Researcher: An isoleucine sits in a loop of the target, just past the end of a strand and next to an aspartate. A nanobody is modelled against that site on a bacterial DUF1330 domain-containing protein.

The target sequence is: MSAFLIFHGTIIDADKFSEYAQAVPATLSPFDGSITLRGKADSVLCGKHQHAIIASLRFPDLQSAHGWYHSPAYQALIPKRDQAADFTVISYEALD

The starting nanobody is: EVQLVESGGGLVQAGGSLRLSCVASGITLNEYEHAWYRQPPGNERDWVATIDRDRTYYADSVKGRFTVSRDNAKNTLYLQMNSLEPEDTATYYCWDLFADIWGQGTLVTVSS

Structure prediction before any mutation:
């Protein structure tokens, strides 16, 4: 079963966010991860949602997804990430 | 056709107050993330404050002194700046996430 992570975020500091985002792709390769979607919220059509951006990251399985998230390379980026944006991150098993 | 126009800058003495305005056209501010940035003379651009729907965020250097808000009827974003210090001297810019567009800026000079 493949897996994906959804990052729902609000950009706080766009310049620091750009620095963070540029560094992320290099951390994904060892885990066969890729960014599959990025978006800006246009409007909430139903319900409540507080974040302005979304990113979807796909992995071969949940083990790879969690391995990436907890890897030393990605964890080193989290201080900049947390200065740059307010994220909610959820891992999912794909129901292909 | 999307524009952000800042105004309200000027010369003020330390301890004073100013209110900056950012008027938007071509977009509706209440639906999108918007922010204030500043560029001190000869320095890099710094983040100041962000408003995202109902939530506000501030740089540590301005917390308690600056307030970001908007008036949906006027499609205008505000930055209320109180207790101004010489270190607040900068050109202030308004930013819109959705269009990824900046205004031309308004200069604030705080004299000691």
């Amino acid at each position: 079963m493949s897996a994906f992570l959804i990052f729902h975020g609000t950009i706080i500091d766009a310049d620091k966010f750009s620095e963070y985002a540029q560094a992320v792709p290099a951390t994904l390769s060892p885990f066969d991860g890729s960014i599959t979607l990025r978006g800006k919220a246009d409007s909430v059509l139903c319900g409540k949602h507080q974040h302005a951006i979304i990113a979807s990251l796909r992995f071969p399985d949940l083990q790879s997804a969690h391995g990436w998230y907890h890897s030393p390379a990605y964890q080193a980026l989290i201080p900049k990430r947390d200065q740059a944006a307010d994220f909610t991150v959820i891992s999912y098993e794909a129901l292909d | 056709e999307v524009q952000l126009v800042e105004s309200g800058g000027g010369l003020v003495q330390a301890g004073g107050s100013l209110r900056l305005s950012c008027v938007a056209s071509g977009i509706t501010l209440n639906e999108y993330e918007h922010a204030w940035y500043r560029q001190p003379p000869g320095n890099e651009r710094d983040w100041v404050a962000t408003i995202d729907r109902d939530r506000t965020y501030y740089a540590d250097s301005v917390k308690g002194r600056f307030t970001v808000s908007r008036d949906n009827a006027k499609n205008t974003l505000y930055l209320q700046m109180n207790s101004l210090e010489p270190e607040d001297t900068a050109t202030y810019y308004c930013w819109d996430l959705f269009a990824d567009i900046w205004g031309q800026g308004t200069l604030v000079t705080v004299s000691s």

Modeller: That is the target's I12, numbering each chain sequentially rather than by an antibody scheme. Every structure and outcome here is a prediction, and none rests on a binding measurement. Each mutant is made from, and compared with, the best design so far, the incumbent.

Researcher: Is Y57T, in the binder's CDR2, predicted to be a stronger binder?

Modeller: No, a weaker one. Y57 lies against the target's T10 and I12 and hydrogen-bonds to its D86. The threonine mutant has no reliable placement on the target, perhaps because so short a side chain cannot replace the ring.

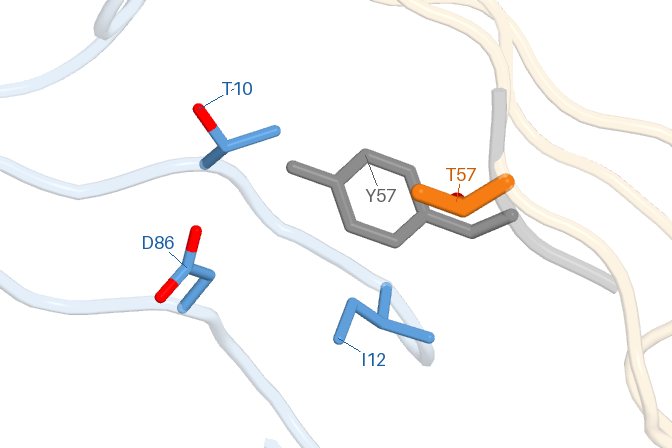
Y57T beside the target's T10, I12 and D86, with the old side chain gray, the new one orange and target residues blue. Here and below, any dashes link polar atoms that lie close in one sampled model; the discussion ignores those that don't recur across predictions.

Researcher: Would you expect D52H, also in CDR2, to loosen the binder's hold?

Modeller: No, it is predicted to tighten it greatly, and becomes the incumbent. Histidine keeps the aspartate's hydrogen bond and packing with the target's T10, and adds a bond to the backbone of its Q50. The binder's Y32, Y37 and T50 gain contacts with the target's A52, D13 and I12, respectively, while Y57 loses its bond to D86 and F98 leaves D42. The ring's reach probably helps, as may removing a negative charge at an aspartate-rich site.

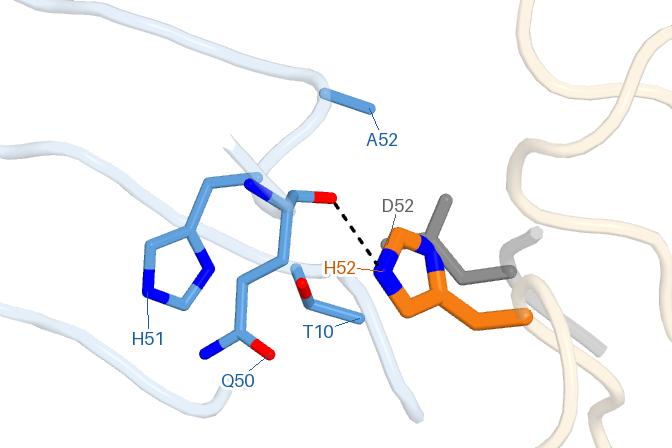
D52H with the target's T10, Q50, H51 and A52.

Researcher: My colleague thinks Y32I, in CDR1, binds more poorly than the incumbent. Is that true?

Modeller: The prediction agrees with your colleague. Tyrosine rests on the target's A41 and A52, whereas isoleucine only grazes A41 and D42. Contacts shift elsewhere too, and those just gained by the binder's Y37 and T50 disappear. A broad ring seems to cover these small alanines better than a branched chain.

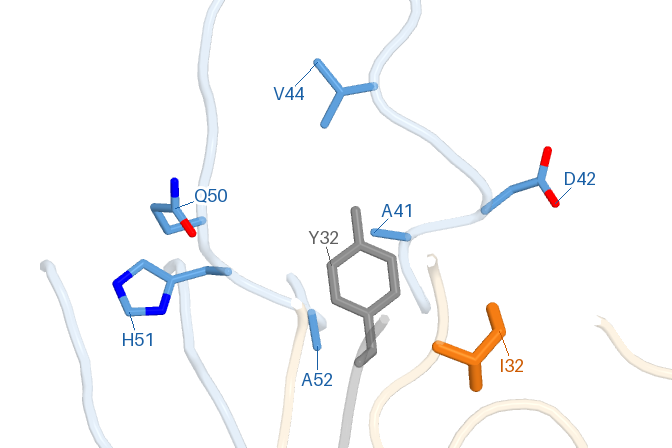
Y32I with the target's A41, D42 and A52.

Researcher: Is R53P, in CDR2, worse at binding than the incumbent?

Modeller: Yes, it is computed to be worse. Arginine hydrogen-bonds to the backbone of the target's H49 and leans on Q50, while proline makes no lasting contact. It has little reach and may also constrain the loop carrying the binder's H52.

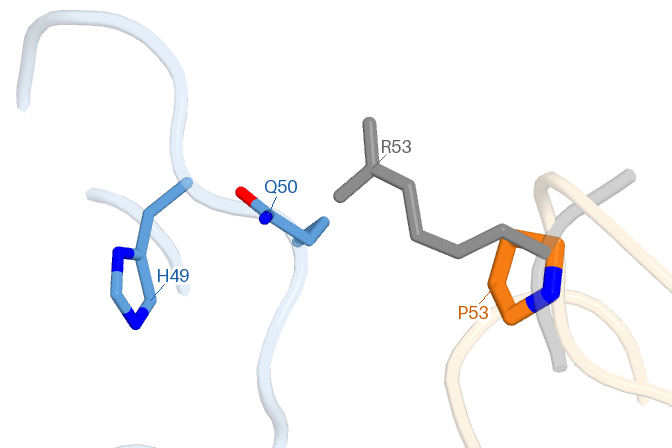
R53P with the target's H49 and Q50.

Researcher: Gain, loss or no change from Y32L, T50I and L97T together?

Modeller: A large predicted loss, with no dependable pose. In the incumbent, Y32 covers the target's two alanines, and T50 in CDR2 both touches I12 and hydrogen-bonds to its backbone. L97 in CDR3 sits against the target's I53 and bonds through its backbone to K40. A ring, a hydroxyl and some hydrophobic bulk go at once, so the blame cannot be assigned.

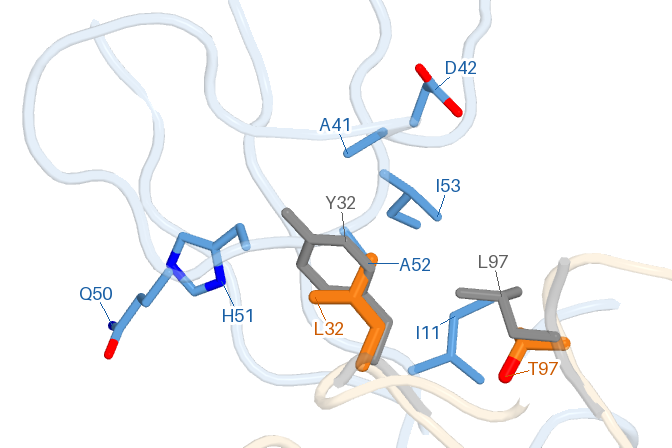
Y32L and L97T laid onto the earlier design's pose, near the target's A41, A52 and I53.

Researcher: Does R55M, in CDR2, make a stronger binder?

Modeller: No, it is predicted to bind about as well, so the incumbent stays. Arginine forms a salt bridge with the target's D86, and methionine finds no stable contact. The bridge apparently adds little, perhaps because water competes for both charges.

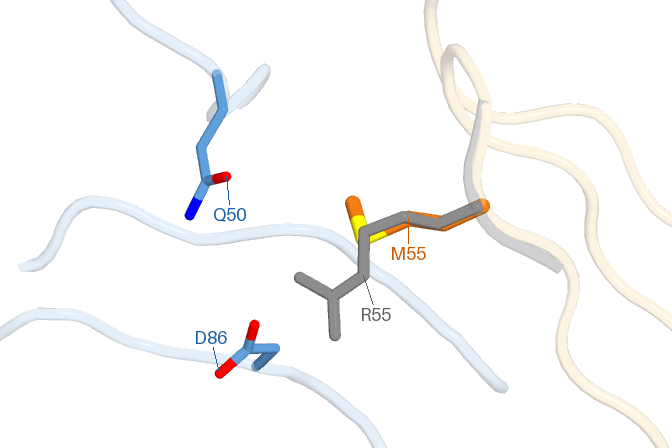
R55M with the target's Q50 and D86.

Researcher: Would you expect Y32W to loosen the hold?

Modeller: No, the modelled hold is essentially unchanged, and Y32 stays. Tryptophan still covers the target's A41 and A52 and extends to V44 and H51. Either aromatic seems adequate, and the extra surface brings no clear benefit.

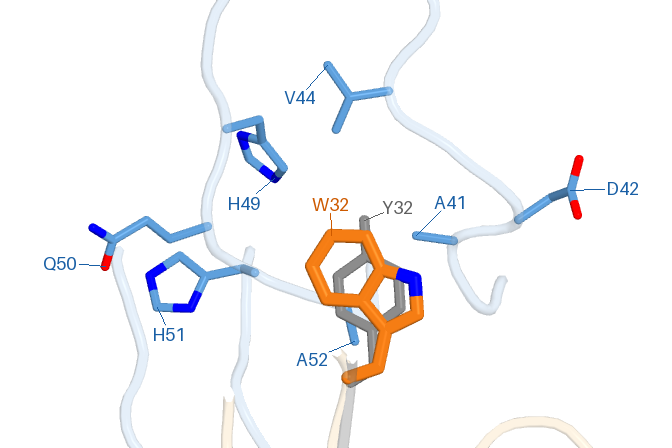
Y32W with the target's A41, V44, H51 and A52.

Researcher: Is my colleague right that E33S, in CDR1, binds more poorly than the incumbent?

Modeller: No, it is predicted to bind more strongly, and is carried forward. Serine gives up the glutamate's packing on the target's T10 and I11 but keeps the hydrogen bond to the I11 backbone. The binder's L97 now reaches I11 too. A small, neutral side chain plausibly makes that bond without the cost of burying a charge.

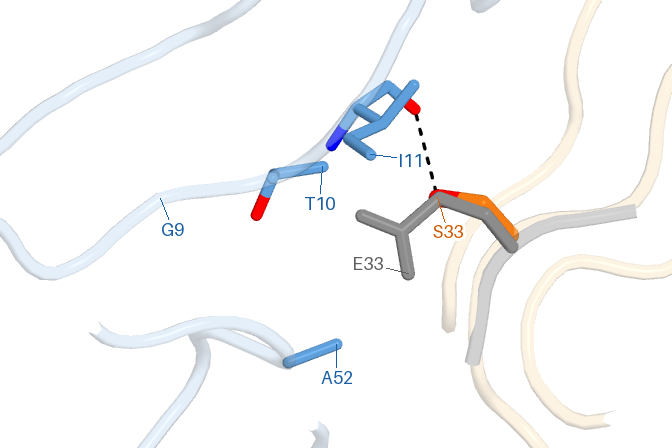
E33S with the target's T10, I11 and A52.

Researcher: Is F98Y, in CDR3, worse at binding?

Modeller: No, the two are comparable in the prediction, and F98 stays. Both bond to the target's K40 through their own backbone, which needs no added hydroxyl. The binder's R53 loses its bond to the target's H49, at no evident cost.

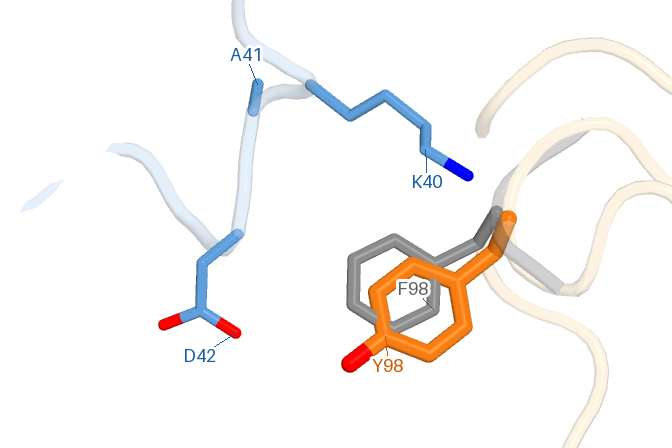
F98Y with the target's K40, A41 and D42.

Researcher: Gain, loss or no change from R53L, Y57F and F98R together?

Modeller: A predicted gain, and all three enter the incumbent. L53 still leans on the target's Q50, without the bond to H49. F57 covers I12 as tyrosine did, and R98 keeps the backbone bond to K40. The binder's L97 trades packing on the target's I11 for K40, and its framework W102 meets D15. These contacts do not clearly explain the gain, and no single mutation can take the credit.

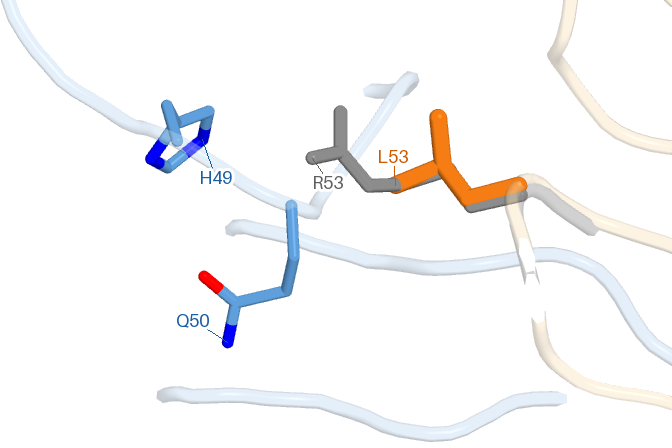
R53L with the target's H49 and Q50.

Researcher: Is F57L a stronger binder?

Modeller: No, it is predicted to be far weaker. Phenylalanine lies against the target's I12, which leucine hardly reaches. The binder's T50 also stops packing on I12 and Y37 loses its bond to D13, although H52 gains contact with the target's A52. Hydrophobicity alone seems insufficient here, and the flat ring may support neighbouring contacts.

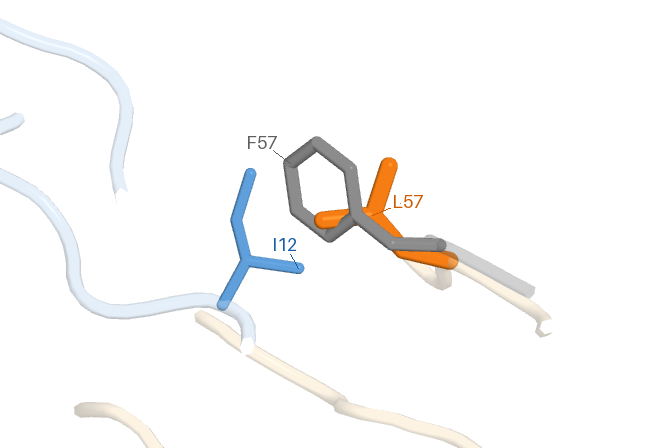
F57L with the target's I12.

Researcher: Would you expect F57Y, L97P and R98K together to loosen the hold?

Modeller: Yes, it loosens greatly in the prediction, leaving no credible pose. Tyrosine at 57 served in earlier incumbents, and lysine keeps the charge at 98. That makes L97P the main suspect, though it is not isolated. Leucine packs against the target's K40 and I53 and bonds to K40 through its backbone, while proline is shorter, more rigid and has no backbone NH.

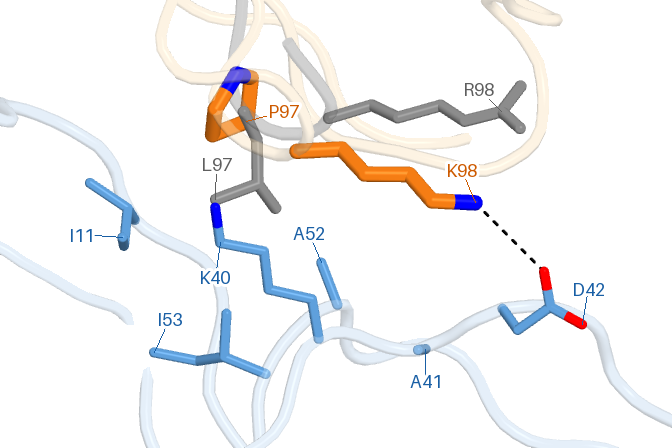
L97P and R98K with the target's K40, D42 and I53.

Researcher: My colleague thinks a mutant with T50L, H52N and L97V binds more poorly. Is that so?

Modeller: Yes, far more poorly by prediction, and its placement is uncertain. Leucine lacks the hydroxyl that T50 offers the target's I12 backbone. Asparagine may not span the target's T10 and Q50 as histidine does, and valine has less reach toward I53. Any of these could contribute.

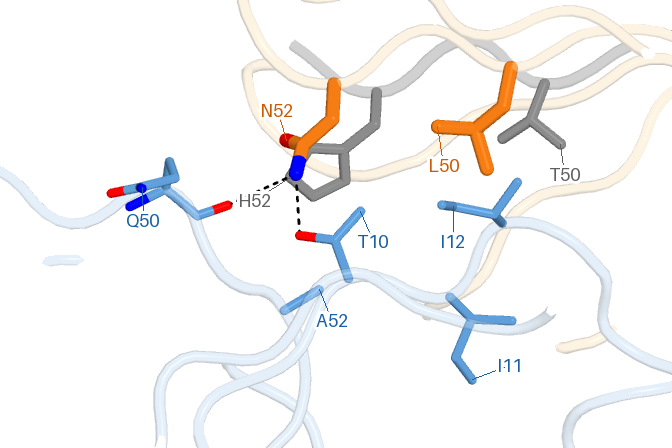
H52N and T50L with the target's T10, I12 and Q50.

Researcher: Is E31K, in CDR1, worse at binding than the incumbent?

Modeller: Yes, the prediction is worse. Neither side chain holds a contact with the target, and the binder's W102 loses touch with the target's D15. Local contacts do not explain this, but it warns against assuming that positive charge helps near an acidic site.

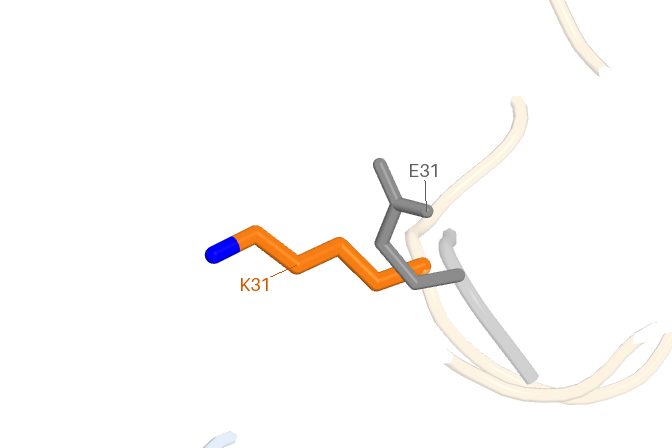
E31K, with no target residue close enough to be drawn.

Researcher: Gain, loss or no change from S33F, R55M and L97I together?

Modeller: A large computed loss, without a trustworthy pose. R55M, which removes the bridge to the target's D86, was neutral alone in an earlier incumbent, so suspicion falls on the others. Phenylalanine cannot make serine's side-chain bond to the target's I11 and may crowd it. Isoleucine branches closer to the backbone than leucine and may fit K40 and I53 less well.

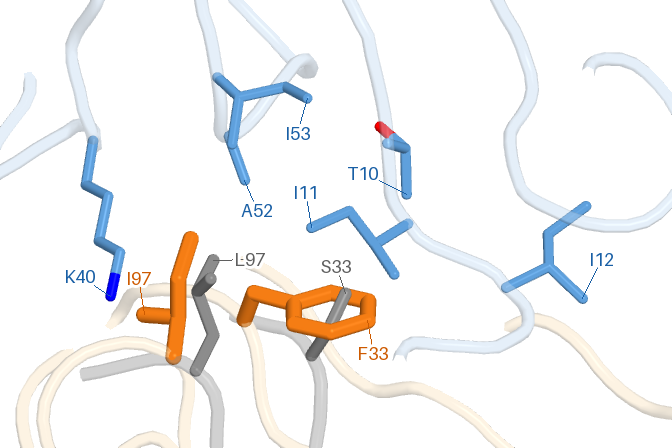
L97I and S33F with the target's I11, K40 and I53.

Researcher: Do S33T, R55G and F57W together make a stronger binder?

Modeller: No, a much weaker one is predicted. T33 only brushes the target's T10, I11 and A52, without serine's hydrogen bond. G55 gives up the bridge to D86, while W57 still covers I12. The binder's W95 and W102 lose contact with the target's I11 and D15. Threonine's extra methyl may be awkward, but a more flexible CDR2 or the larger ring could also be responsible.

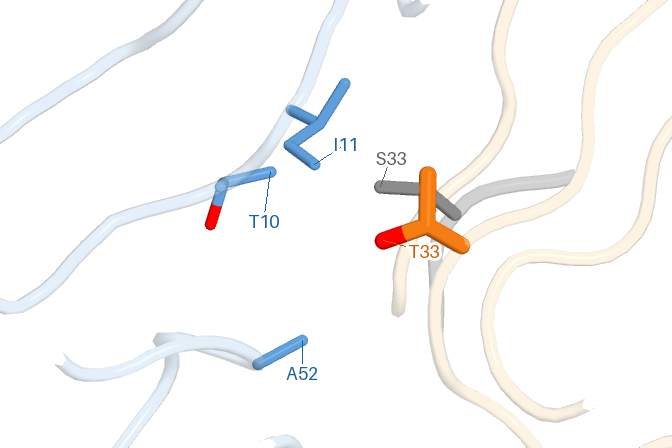
S33T with the target's T10, I11 and A52.

Researcher: Would you expect F57S to loosen the hold?

Modeller: Yes, it is predicted to loosen. Serine scarcely touches the target's I12, where phenylalanine packs. As with threonine and leucine, losing the ring appears costly, though the contacts leave it unclear why leucine suffers the larger drop.

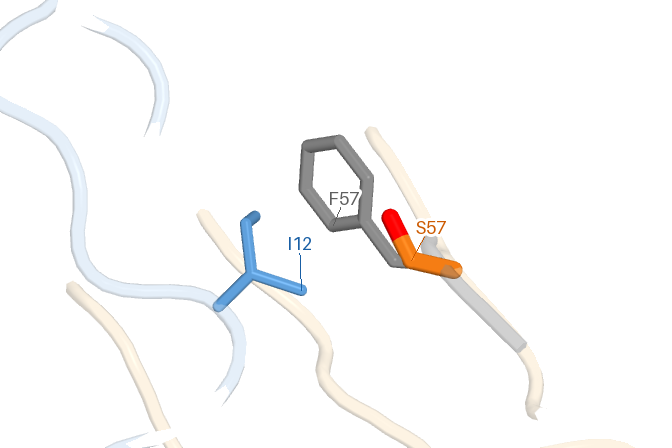
F57S with the target's I12.

Researcher: Is it true, as my colleague thinks, that T50K binds more poorly than the incumbent?

Modeller: Yes, predicted binding is far poorer, and no convincing pose emerges. Threonine both packs on the target's I12 and bonds to its backbone. A long, charged lysine probably cannot fit that close, partly hydrophobic spot.

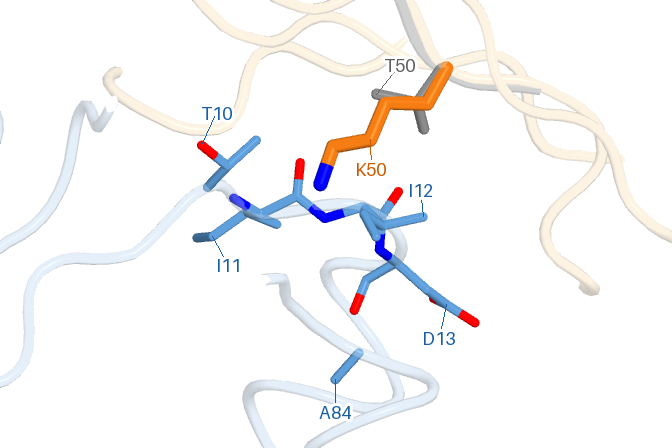
T50K laid onto the earlier design's pose, near the target's I11, I12 and D13.

Researcher: Is L53Y worse at binding?

Modeller: No, they are modelled as comparable, so L53 stays. Both rest on the target's Q50, and the ring finds no additional partner. This position seems to accept quite different side chains that reach Q50.

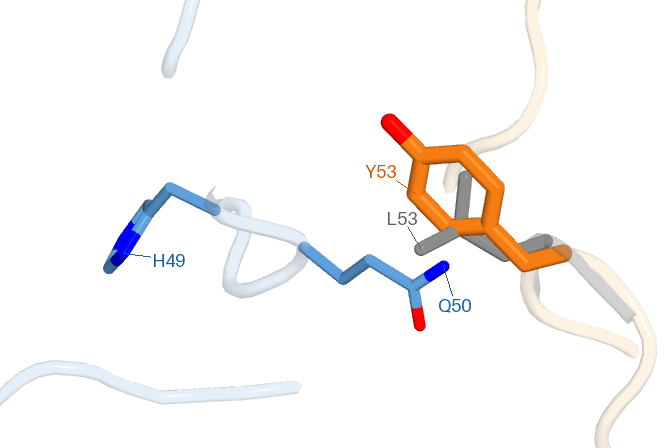
L53Y with the target's H49 and Q50.

Researcher: Which design is best overall?

Modeller: The incumbent carrying E33S, D52H, R53L, Y57F and F98R. It is predicted to bind far better than the starting nanobody, with a confidently modelled interface.

Its sequence is: EVQLVESGGGLVQAGGSLRLSCVASGITLNEYSHAWYRQPPGNERDWVATIHLDRTFYADSVKGRFTVSRDNAKNTLYLQMNSLEPEDTATYYCWDLRADIWGQGTLVTVSS

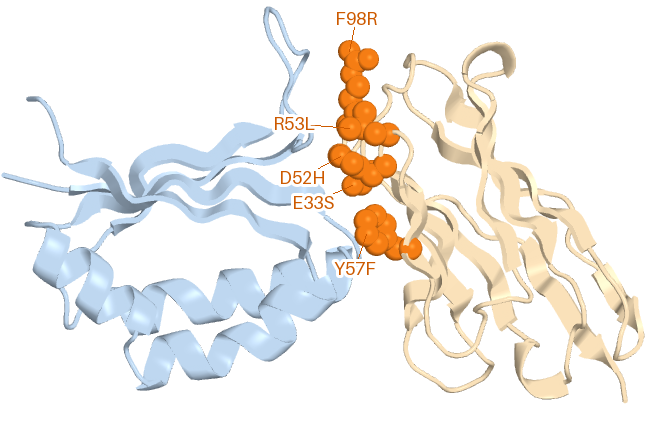
The whole final complex, with the target pale blue, the binder pale orange and the side chains that differ from the start as orange spheres.

Researcher: What does this target want from a binder?

Modeller: The predictions favor a close fit along the target's T10 to D15, combining backbone hydrogen bonds with packing around I12. On the binder, that means small, polar serine at 33, threonine at 50, histidine at 52 linking the target's T10 and Q50, and phenylalanine or tyrosine at 57. The binder's framework Y37, R45, W47 and W102, with W95 in CDR3, also contact this stretch, though their importance is untested.

Alongside, the predictions favor an aromatic at binder position 32, over the target's A41 and A52. Leucine at 97 appears worth keeping against the target's K40 and I53, but its replacements all come with other mutations. Binder positions 53, 55 and 98 are more forgiving.

The predictions argue against losing the rings at 32 or 57, against acidic residues at 33 or 52, and against proline at 53 or lysine at 31 or 50.